User: A histidine stands out among the alanines on one helix of my target, the MDMPI C-terminal domain-containing protein from Thermomonosporaceae. How does this nanobody meet it?

Target: MDDGRTPELRLAALAAHLSARRLDVGLDSRGLRVRKAQAKGHVEDTISCRVRPEDGGRLWYFTSGGEPIAPADRVTDAAVFVLGHLAGEGR

Starting nanobody: QVQLVESGGGSVQAGGSLRLSCAASGSTSSIIKMGWFRQAPGKEREGVAALHVLDGSTYYANSVKGRFTVSLDNAKNTVYLQMNSLKPEDTALYYCAAITLDILRRTGGLGYGYWGQGTQVTVSA

Backbone model:
């Protein structure tokens, strides 16, 4: 297995892109926590990275609700999705 | 652990070019993002350019867009900053820095945890 393609490294890559877009991020054993401050409280989600059997076993990012986000090699697409996801969750 | 060593600094006239290098050693497979920073005397250190290692995407400060290019040679674990059309206001101490998975694991956060010693760039009018 390619060490540069592990789920943890893919979550870290996504974290770097989200942090550059001014989201608060943290990585722990449960996944990548992403947080957007609001006037009152936060909107947040925990992103996981795992094999998606339906897509030939490729690694994908998922929301905490299990919604597929993007293949892990499409990290910028994933970052855009997460930004939109958090904007929707804040409503 | 990661060690970063910059090179390629020097003196050049306005309009000239320089290429900075940042050689990384140690646990280089843990590097997520490389950044170039600069600090002029009496000023705060500022980000100049950055490169995301896994997907190659880049960022540039507005003051250097179109003039500077960051690139990566994975085989040599070396990041470059090509600096063209240099101006006197580009005079600064330039640093290379890295965001790494090992620091993220330990702290849970993203920050540039490894820094080089810096290399001086001086641009004369």
């Amino acid at each position: 297995m390619d060490d540069g393609r592990t789920p943890e490294l893919r979550l870290a890559a996504l974290a770097a892109h989200l942090s550059a877009r001014r989201l608060d991020v943290g990585l722990d054993s449960r996944g990548l926590r992403v947080r957007k401050a609001q006037a009152k409280g936060h909107v947040e989600d925990t992103i996981s990275c795992r094999v998606r059997p339906e897509d030939g076993g490729r690694l994908w990012y998922f929301t905490s609700g299990g919604e597929p986000i993007a293949p892990a090699d499409r990290v910028t697409d994933a970052a855009v999705f997460v930004l939109g996801h958090l904007a929707g969750e804040g409503r | 652990q990661v060690q970063l060593v910059e090179s390629g600094g020097g003196s050049v006239q306005a309009g000239g070019s320089l290429r900075l290098s940042c050689a990384a050693s140690g646990s280089t497979s843990s590097i997520i993002k490389m950044g170039w920073f600069r600090q002029a005397p009496g000023k705060e250190r500022e980000g100049v350019a950055a490169l995301h290692v896994l997907d190659g995407s880049t960022y540039y400060a507005n003051s250097v867009k179109g003039r500077f290019t960051v690139s990566l040679d994975n085989a040599k674990n070396t990041v470059y900053l090509q600096m063209n059309s240099l101006k006197p206001e580009d005079t600064a101490l330039y640093y290379c820095a890295a965001i790494t998975l090992d620091i993220l694991r330990r702290t849970g956060g993203l920050g540039y945890g490894y820094w080089g010693q810096g290399t001086q760039v001086t641009v004369s009018a």

Advisor: That is target H17, which hydrogen-bonds with H52 and D55 in the binder's CDR2 loop. Binder I32, L54, L101, L104 and L110 cover the neighboring, largely nonpolar surface, and binder R105 forms a salt bridge with target E8. All structures and binding effects here are computed predictions, not measurements.

User: What does G56R+L110V do in the binder?

Advisor: G56 in CDR2 has no steady partner, while L110 in CDR3 rests against target A15 and V25. The modelled interface improves, making this the best design so far. V110 meets target A15, A16 and S19, and R56 makes no lasting contact. The shorter valine may fit the helix better, though neither swap is tested alone.

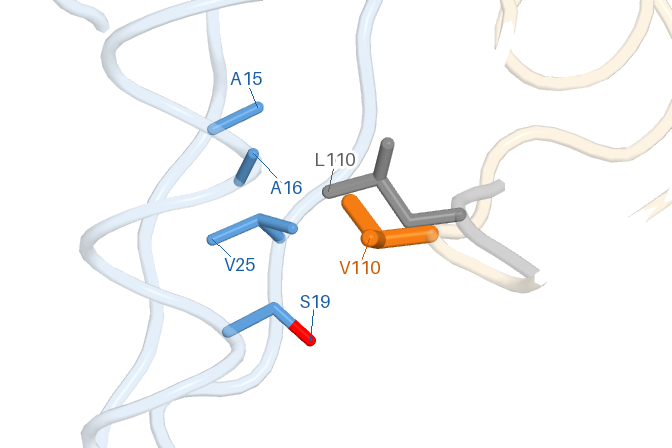
L110V beside target A15, A16, S19 and V25, with the old side chain gray, the new one orange and target residues blue. The close-ups each come from a single predicted structure, whose polar contacts are dashed; the text counts only contacts that most of the models share.

User: Building on that, what about T28V+L101M?

Advisor: T28 in CDR1 grazes target M1, and L101 in CDR3 lies against target E8 and L9. The variant ranks far lower and is dropped. V28 still only grazes, and M101 adds target A12, but binder V110 loses target A15 and S19. The longer methionine may unsettle the rest of CDR3.

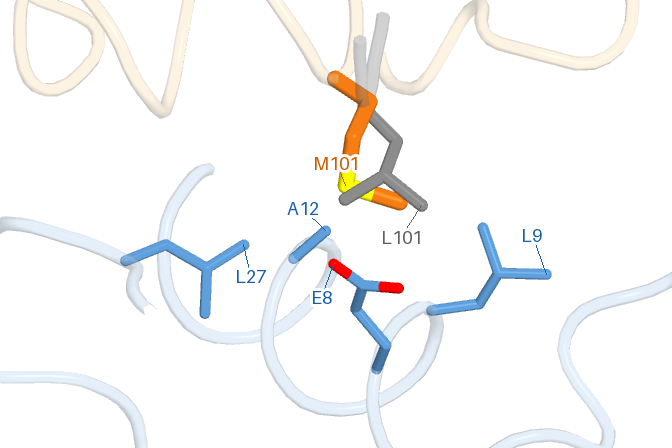
L101M with target E8, L9, A12 and L27.

User: And H52N+R105N+G108Y?

Advisor: H52 touches target A16 and hydrogen-bonds to H17, R105 pairs with target E8, and G108 in CDR3 skims the target strand from V25 to L27. By the model, this variant is far less likely to bind, so it is set aside. No reliable pose emerges. Losing the salt bridge or crowding the strand with tyrosine could each contribute.

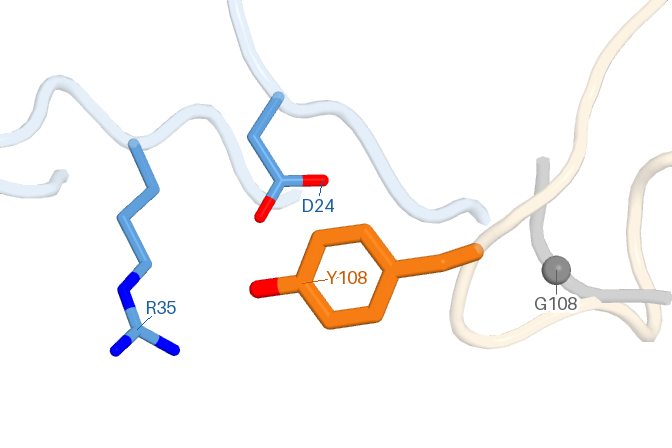
G108Y overlaid on the earlier pose, near target D24 and R35.

User: How does S29R+D55S+L101Y fare?

Advisor: S29 in CDR1 brushes target D2 and L9, D55 bonds to target H17 and touches V75, and L101 covers target E8 and L9. It ranks far below the best design so far and cannot be placed with confidence. Serine may be too short to reach the histidine, or tyrosine too bulky for the leucine's spot.

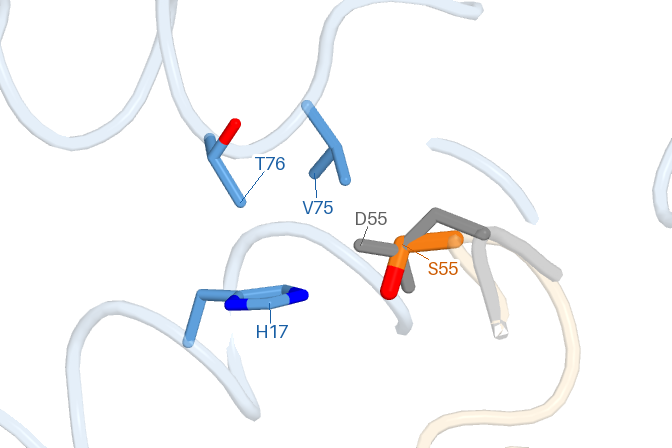
D55S superimposed on the earlier pose, with target H17, V75 and T76.

User: What happens with V53F+L101H?

Advisor: V53 in CDR2 contacts target M1, and L101 sits on target E8 and L9. The pair is predicted to be strongly deleterious and is not kept. The pose is too uncertain to read, but both swaps replace aliphatic side chains with rings, and histidine adds polarity beside a target leucine.

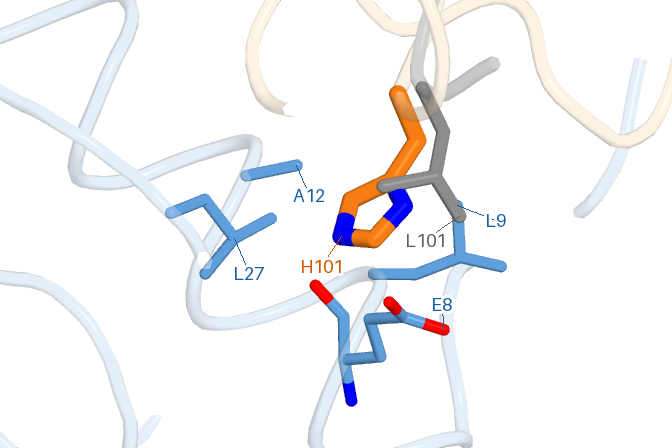
L101H laid onto the earlier pose, with target E8, L9, A12 and L27.

User: What about M34I+H52F?

Advisor: M34 in CDR1 touches target M1, and H52 lies against target A16 and H17, hydrogen-bonding to the latter. This variant ranks higher, and both swaps carry forward. F52 keeps both neighbors without the hydrogen bond, while I34 has no steady contact. Covering the alanine and histidine with a nonpolar ring may matter more than that bond, although I34 could help indirectly.

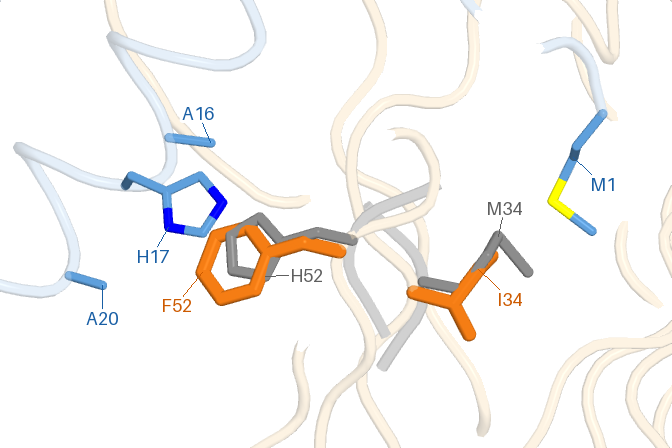
H52F and M34I with target M1, A16, H17 and A20.

User: From there, F52I+L101V+V110W?

Advisor: F52 covers target A16 and H17, L101 meets target E8 and L9, and V110 now touches target A15, A16, S19 and V25. The modelled interface deteriorates sharply, so nothing is kept. I52 holds the same neighbors and W110 gains a hydrogen bond to target S19. However, V101 loses target L9, and binder G108 loses a backbone hydrogen bond it has with target L27 in the best design so far. Valine may reach too little, while tryptophan may push the loop off the strand.

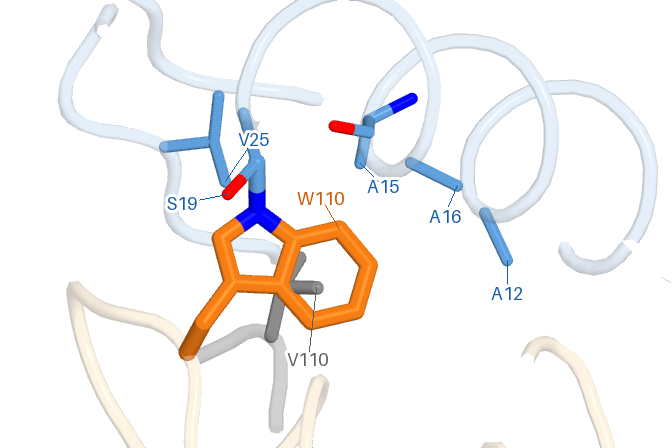
V110W among target A12, A15, A16, S19 and V25.

User: How about L54P+S57D+G108S?

Advisor: In CDR2, L54 currently touches target G4 and S57 brushes target H17, while G108 makes that backbone bond to target L27. The variant ranks much lower and is discarded. P54 meets target A13 and D57 hydrogen-bonds to target H17, but S108 loses steady contact. The backbone bond passes to binder L104, and binder V110 leaves target A15 and A16. Glycine may allow a loop shape that serine disfavors.

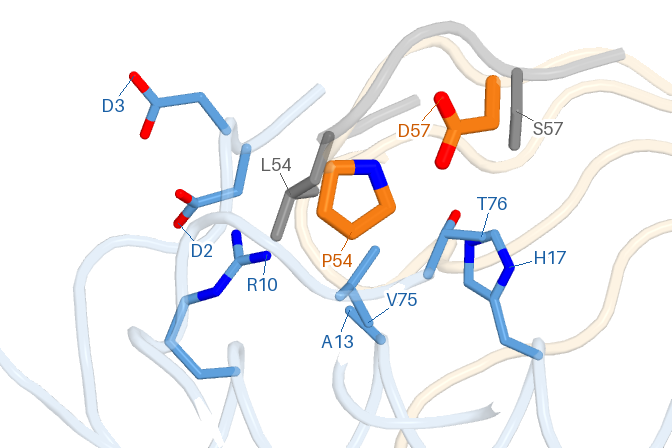
L54P and S57D near target R10, A13, H17, V75 and T76.

User: What does F52W+L54K+L101I give?

Advisor: F52 lies on target A16 and H17, L54 on target G4, and L101 on target E8 and L9. Binding becomes much less likely, by the model, and the best design so far stands. With no dependable pose, the cause is open: tryptophan may be oversized, lysine may be repelled by target R10, or isoleucine may branch too near the backbone.

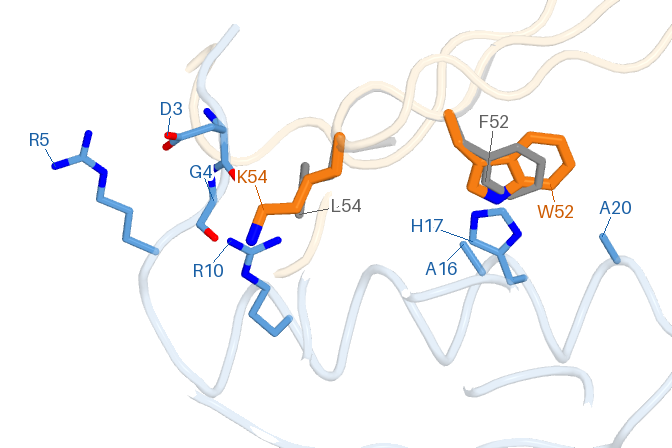
F52W and L54K overlaid on the earlier pose, near target G4, R10, A16 and H17.

User: And S30D+G109P?

Advisor: S30 in CDR1 has no stable contact, and G109 in CDR3 just reaches target V25. The pair is predicted to be about neutral and is not adopted. Neither new residue engages the target steadily. Elsewhere, gains and losses may cancel, as when binder L104 picks up target A15 while binder V110 releases it.

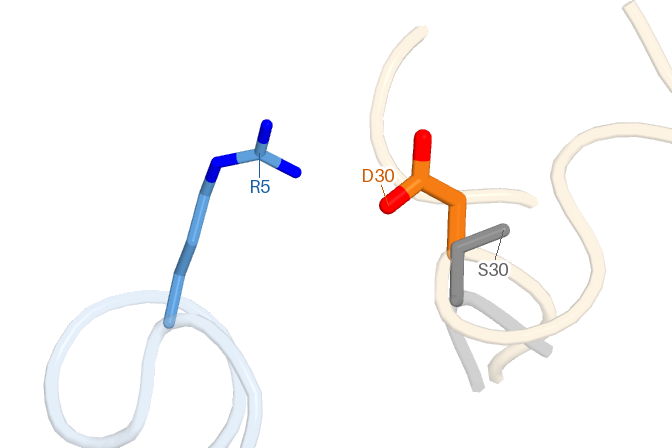
S30D with target R5.

User: What about L54G+R106P?

Advisor: L54 touches target G4, while R106 in CDR3 has no regular partner. This variant ranks far lower and is left behind. It yields no trustworthy pose, so contacts cannot explain the drop. Glycine removes a nonpolar side chain and proline restricts the backbone, so either could disturb its loop.

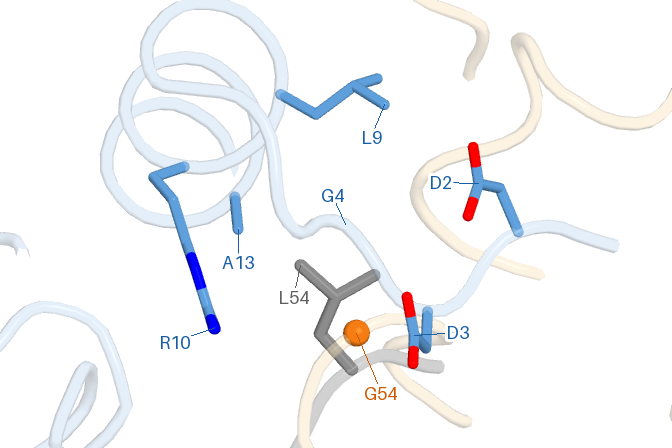
L54G with target D2, D3, G4, L9, R10 and A13.

User: How does L104M+V110I compare?

Advisor: L104 in CDR3 spans target A12 and L27, and V110 contacts target A15, A16, S19 and V25. The ranking is essentially unchanged, so the best design so far stays. M104 adds target A15 and A16, whereas I110 only brushes target S19. The two positions seem to share one patch, with one taking what the other gives up.

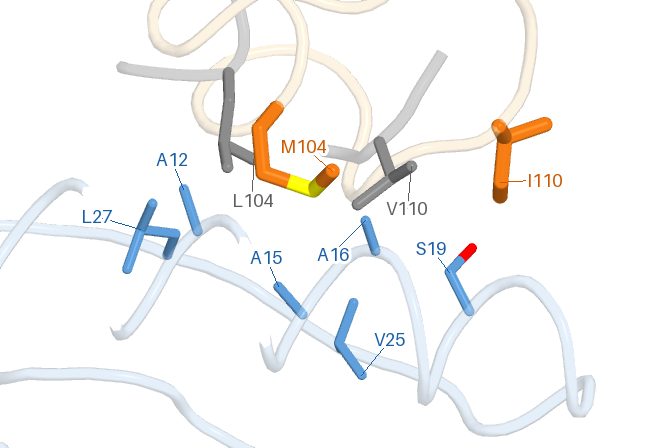
L104M and V110I with target A12, A15, A16, S19, V25 and L27.

User: What comes of I32V+I103V+G109P?

Advisor: I32 in CDR1 nestles against target L9, A12 and A13. In CDR3, I103 has no steady contact and G109 skims target V25. The modelled interface improves, and all three swaps are kept. V32 retains its neighbors, V103 stays unengaged, P109 grazes target V25 and G26, and binder L101 gains target A12. A slightly smaller residue at 32 may let the helix settle closer. G109P also appears in a neutral variant, but that does not establish which swap helps.

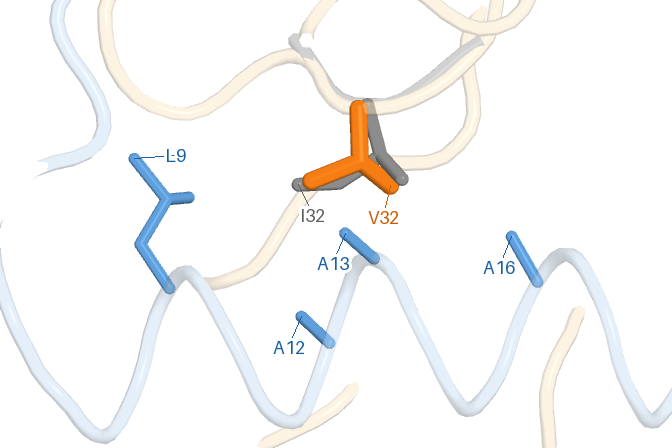
I32V facing target L9, A12, A13 and A16.

User: On that background, L54F+L104V+P109V?

Advisor: L54 now rests on target L9 and R10, L104 spans target A12 and L27, and P109 lightly touches the target strand. The variant ranks lower and is not retained. F54 spreads over target D2, D3, G4, L9 and A13, yet binder V32 loses target L9. V104 loses target A12, and V109 has no steady contact. The ring may displace its neighbor, and valine at 104 seems too short to link helix and strand.

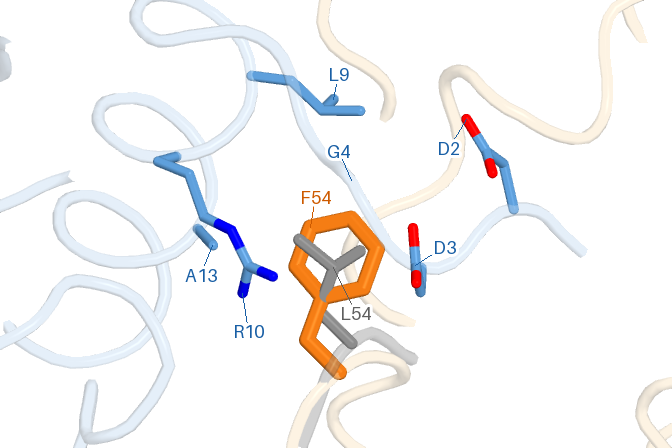
L54F against target D2, D3, G4, L9, R10 and A13.

User: And V32A+V53N+L54Y?

Advisor: V32 contacts target L9, A12 and A13, V53 meets target M1 and D2, and L54 touches target L9 and R10. The modelled interface deteriorates greatly, and the swaps are dropped. The pose shifts: A32 merely brushes target A16, N53 hydrogen-bonds to the backbone of target D2, and Y54 takes over V32's former partners. Binder L101 loses target E8 and A12, and binder L104 loses target L27. Tyrosine may fill the space alanine leaves, at the expense of CDR3's fit.

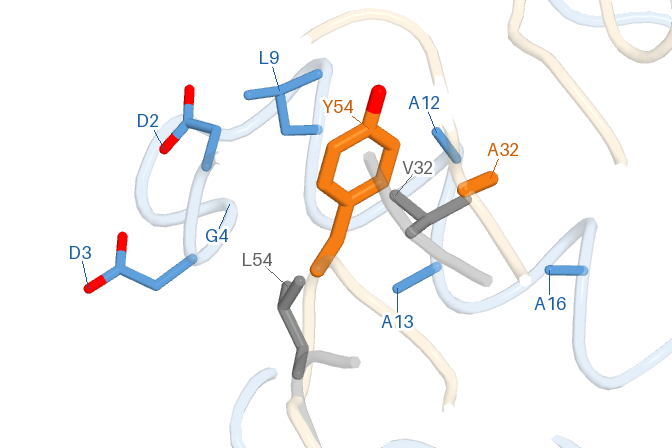
L54Y and V32A near target D2, G4, L9, A12, A13 and A16.

User: What about V32S+R56K+S57A?

Advisor: V32 sits against target L9, A12 and A13, R56 now forms a salt bridge with target D2, and S57 grazes target H17 and T76. The combination is predicted to be highly deleterious and is rejected. No pose is convincing. A small polar serine plausibly suits that nonpolar patch poorly, though the other swaps may contribute.

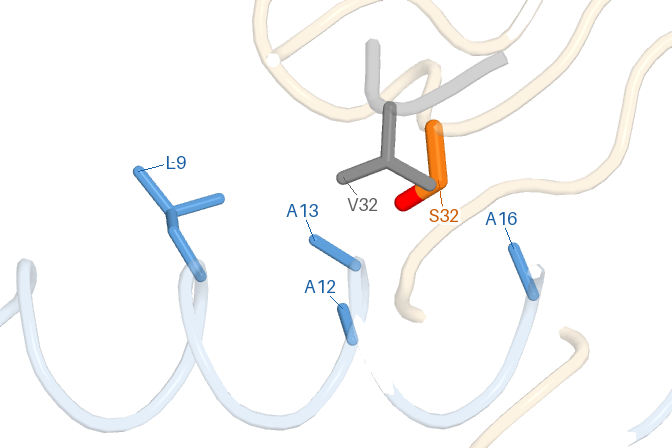
V32S with target L9, A12, A13 and A16.

User: Which design is best overall?

Advisor: The one carrying I32V+M34I+H52F+G56R+I103V+G109P+L110V. It ranks far higher than the start, and its interface is predicted with confidence.

Its sequence: QVQLVESGGGSVQAGGSLRLSCAASGSTSSIVKIGWFRQAPGKEREGVAALFVLDRSTYYANSVKGRFTVSLDNAKNTVYLQMNSLKPEDTALYYCAAITLDVLRRTGPVGYGYWGQGTQVTVSA

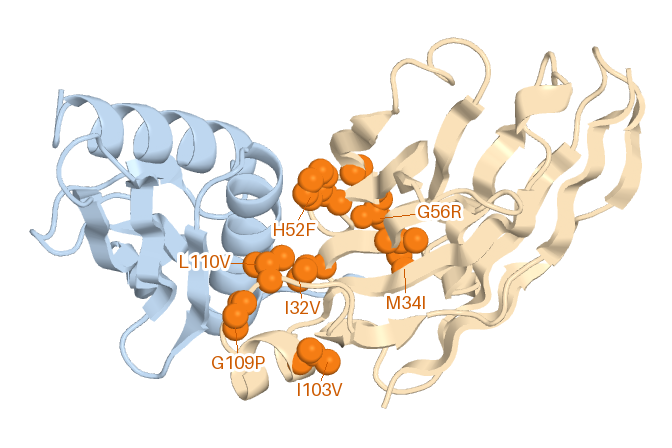
The whole final complex, with the target pale blue, the binder pale orange and side chains that differ from the start as orange spheres.

User: So what does this target want from a binder?

Advisor: The predictions favor closely fitted nonpolar side chains along the alanine-rich helix: binder V32 over target L9, A12 and A13, and binder F52 over target A16 and H17. They favor leucines at binder 54 and 101 around target L9, with binder L104 and V110 linking helix to strand. Methionine at 104 with isoleucine at 110 is tolerated.

Around that core, the favored design pairs binder D55 with target H17, binder R105 with target E8, and binder R56 with target D2. Binder G108 bonds backbone to backbone with target L27, while framework N74 and N77 hydrogen-bond to the target's N-terminus.

The predictions disfavor alanine or serine at binder 32, and every variant replacing L54, L101 or G108 ranks lower, even those that gain contacts. Because these swaps come in groups, individual blame remains an inference. The pattern favors modest size changes that preserve the fit of CDR3, and argues against adding bulk or hydrogen bonds at its expense.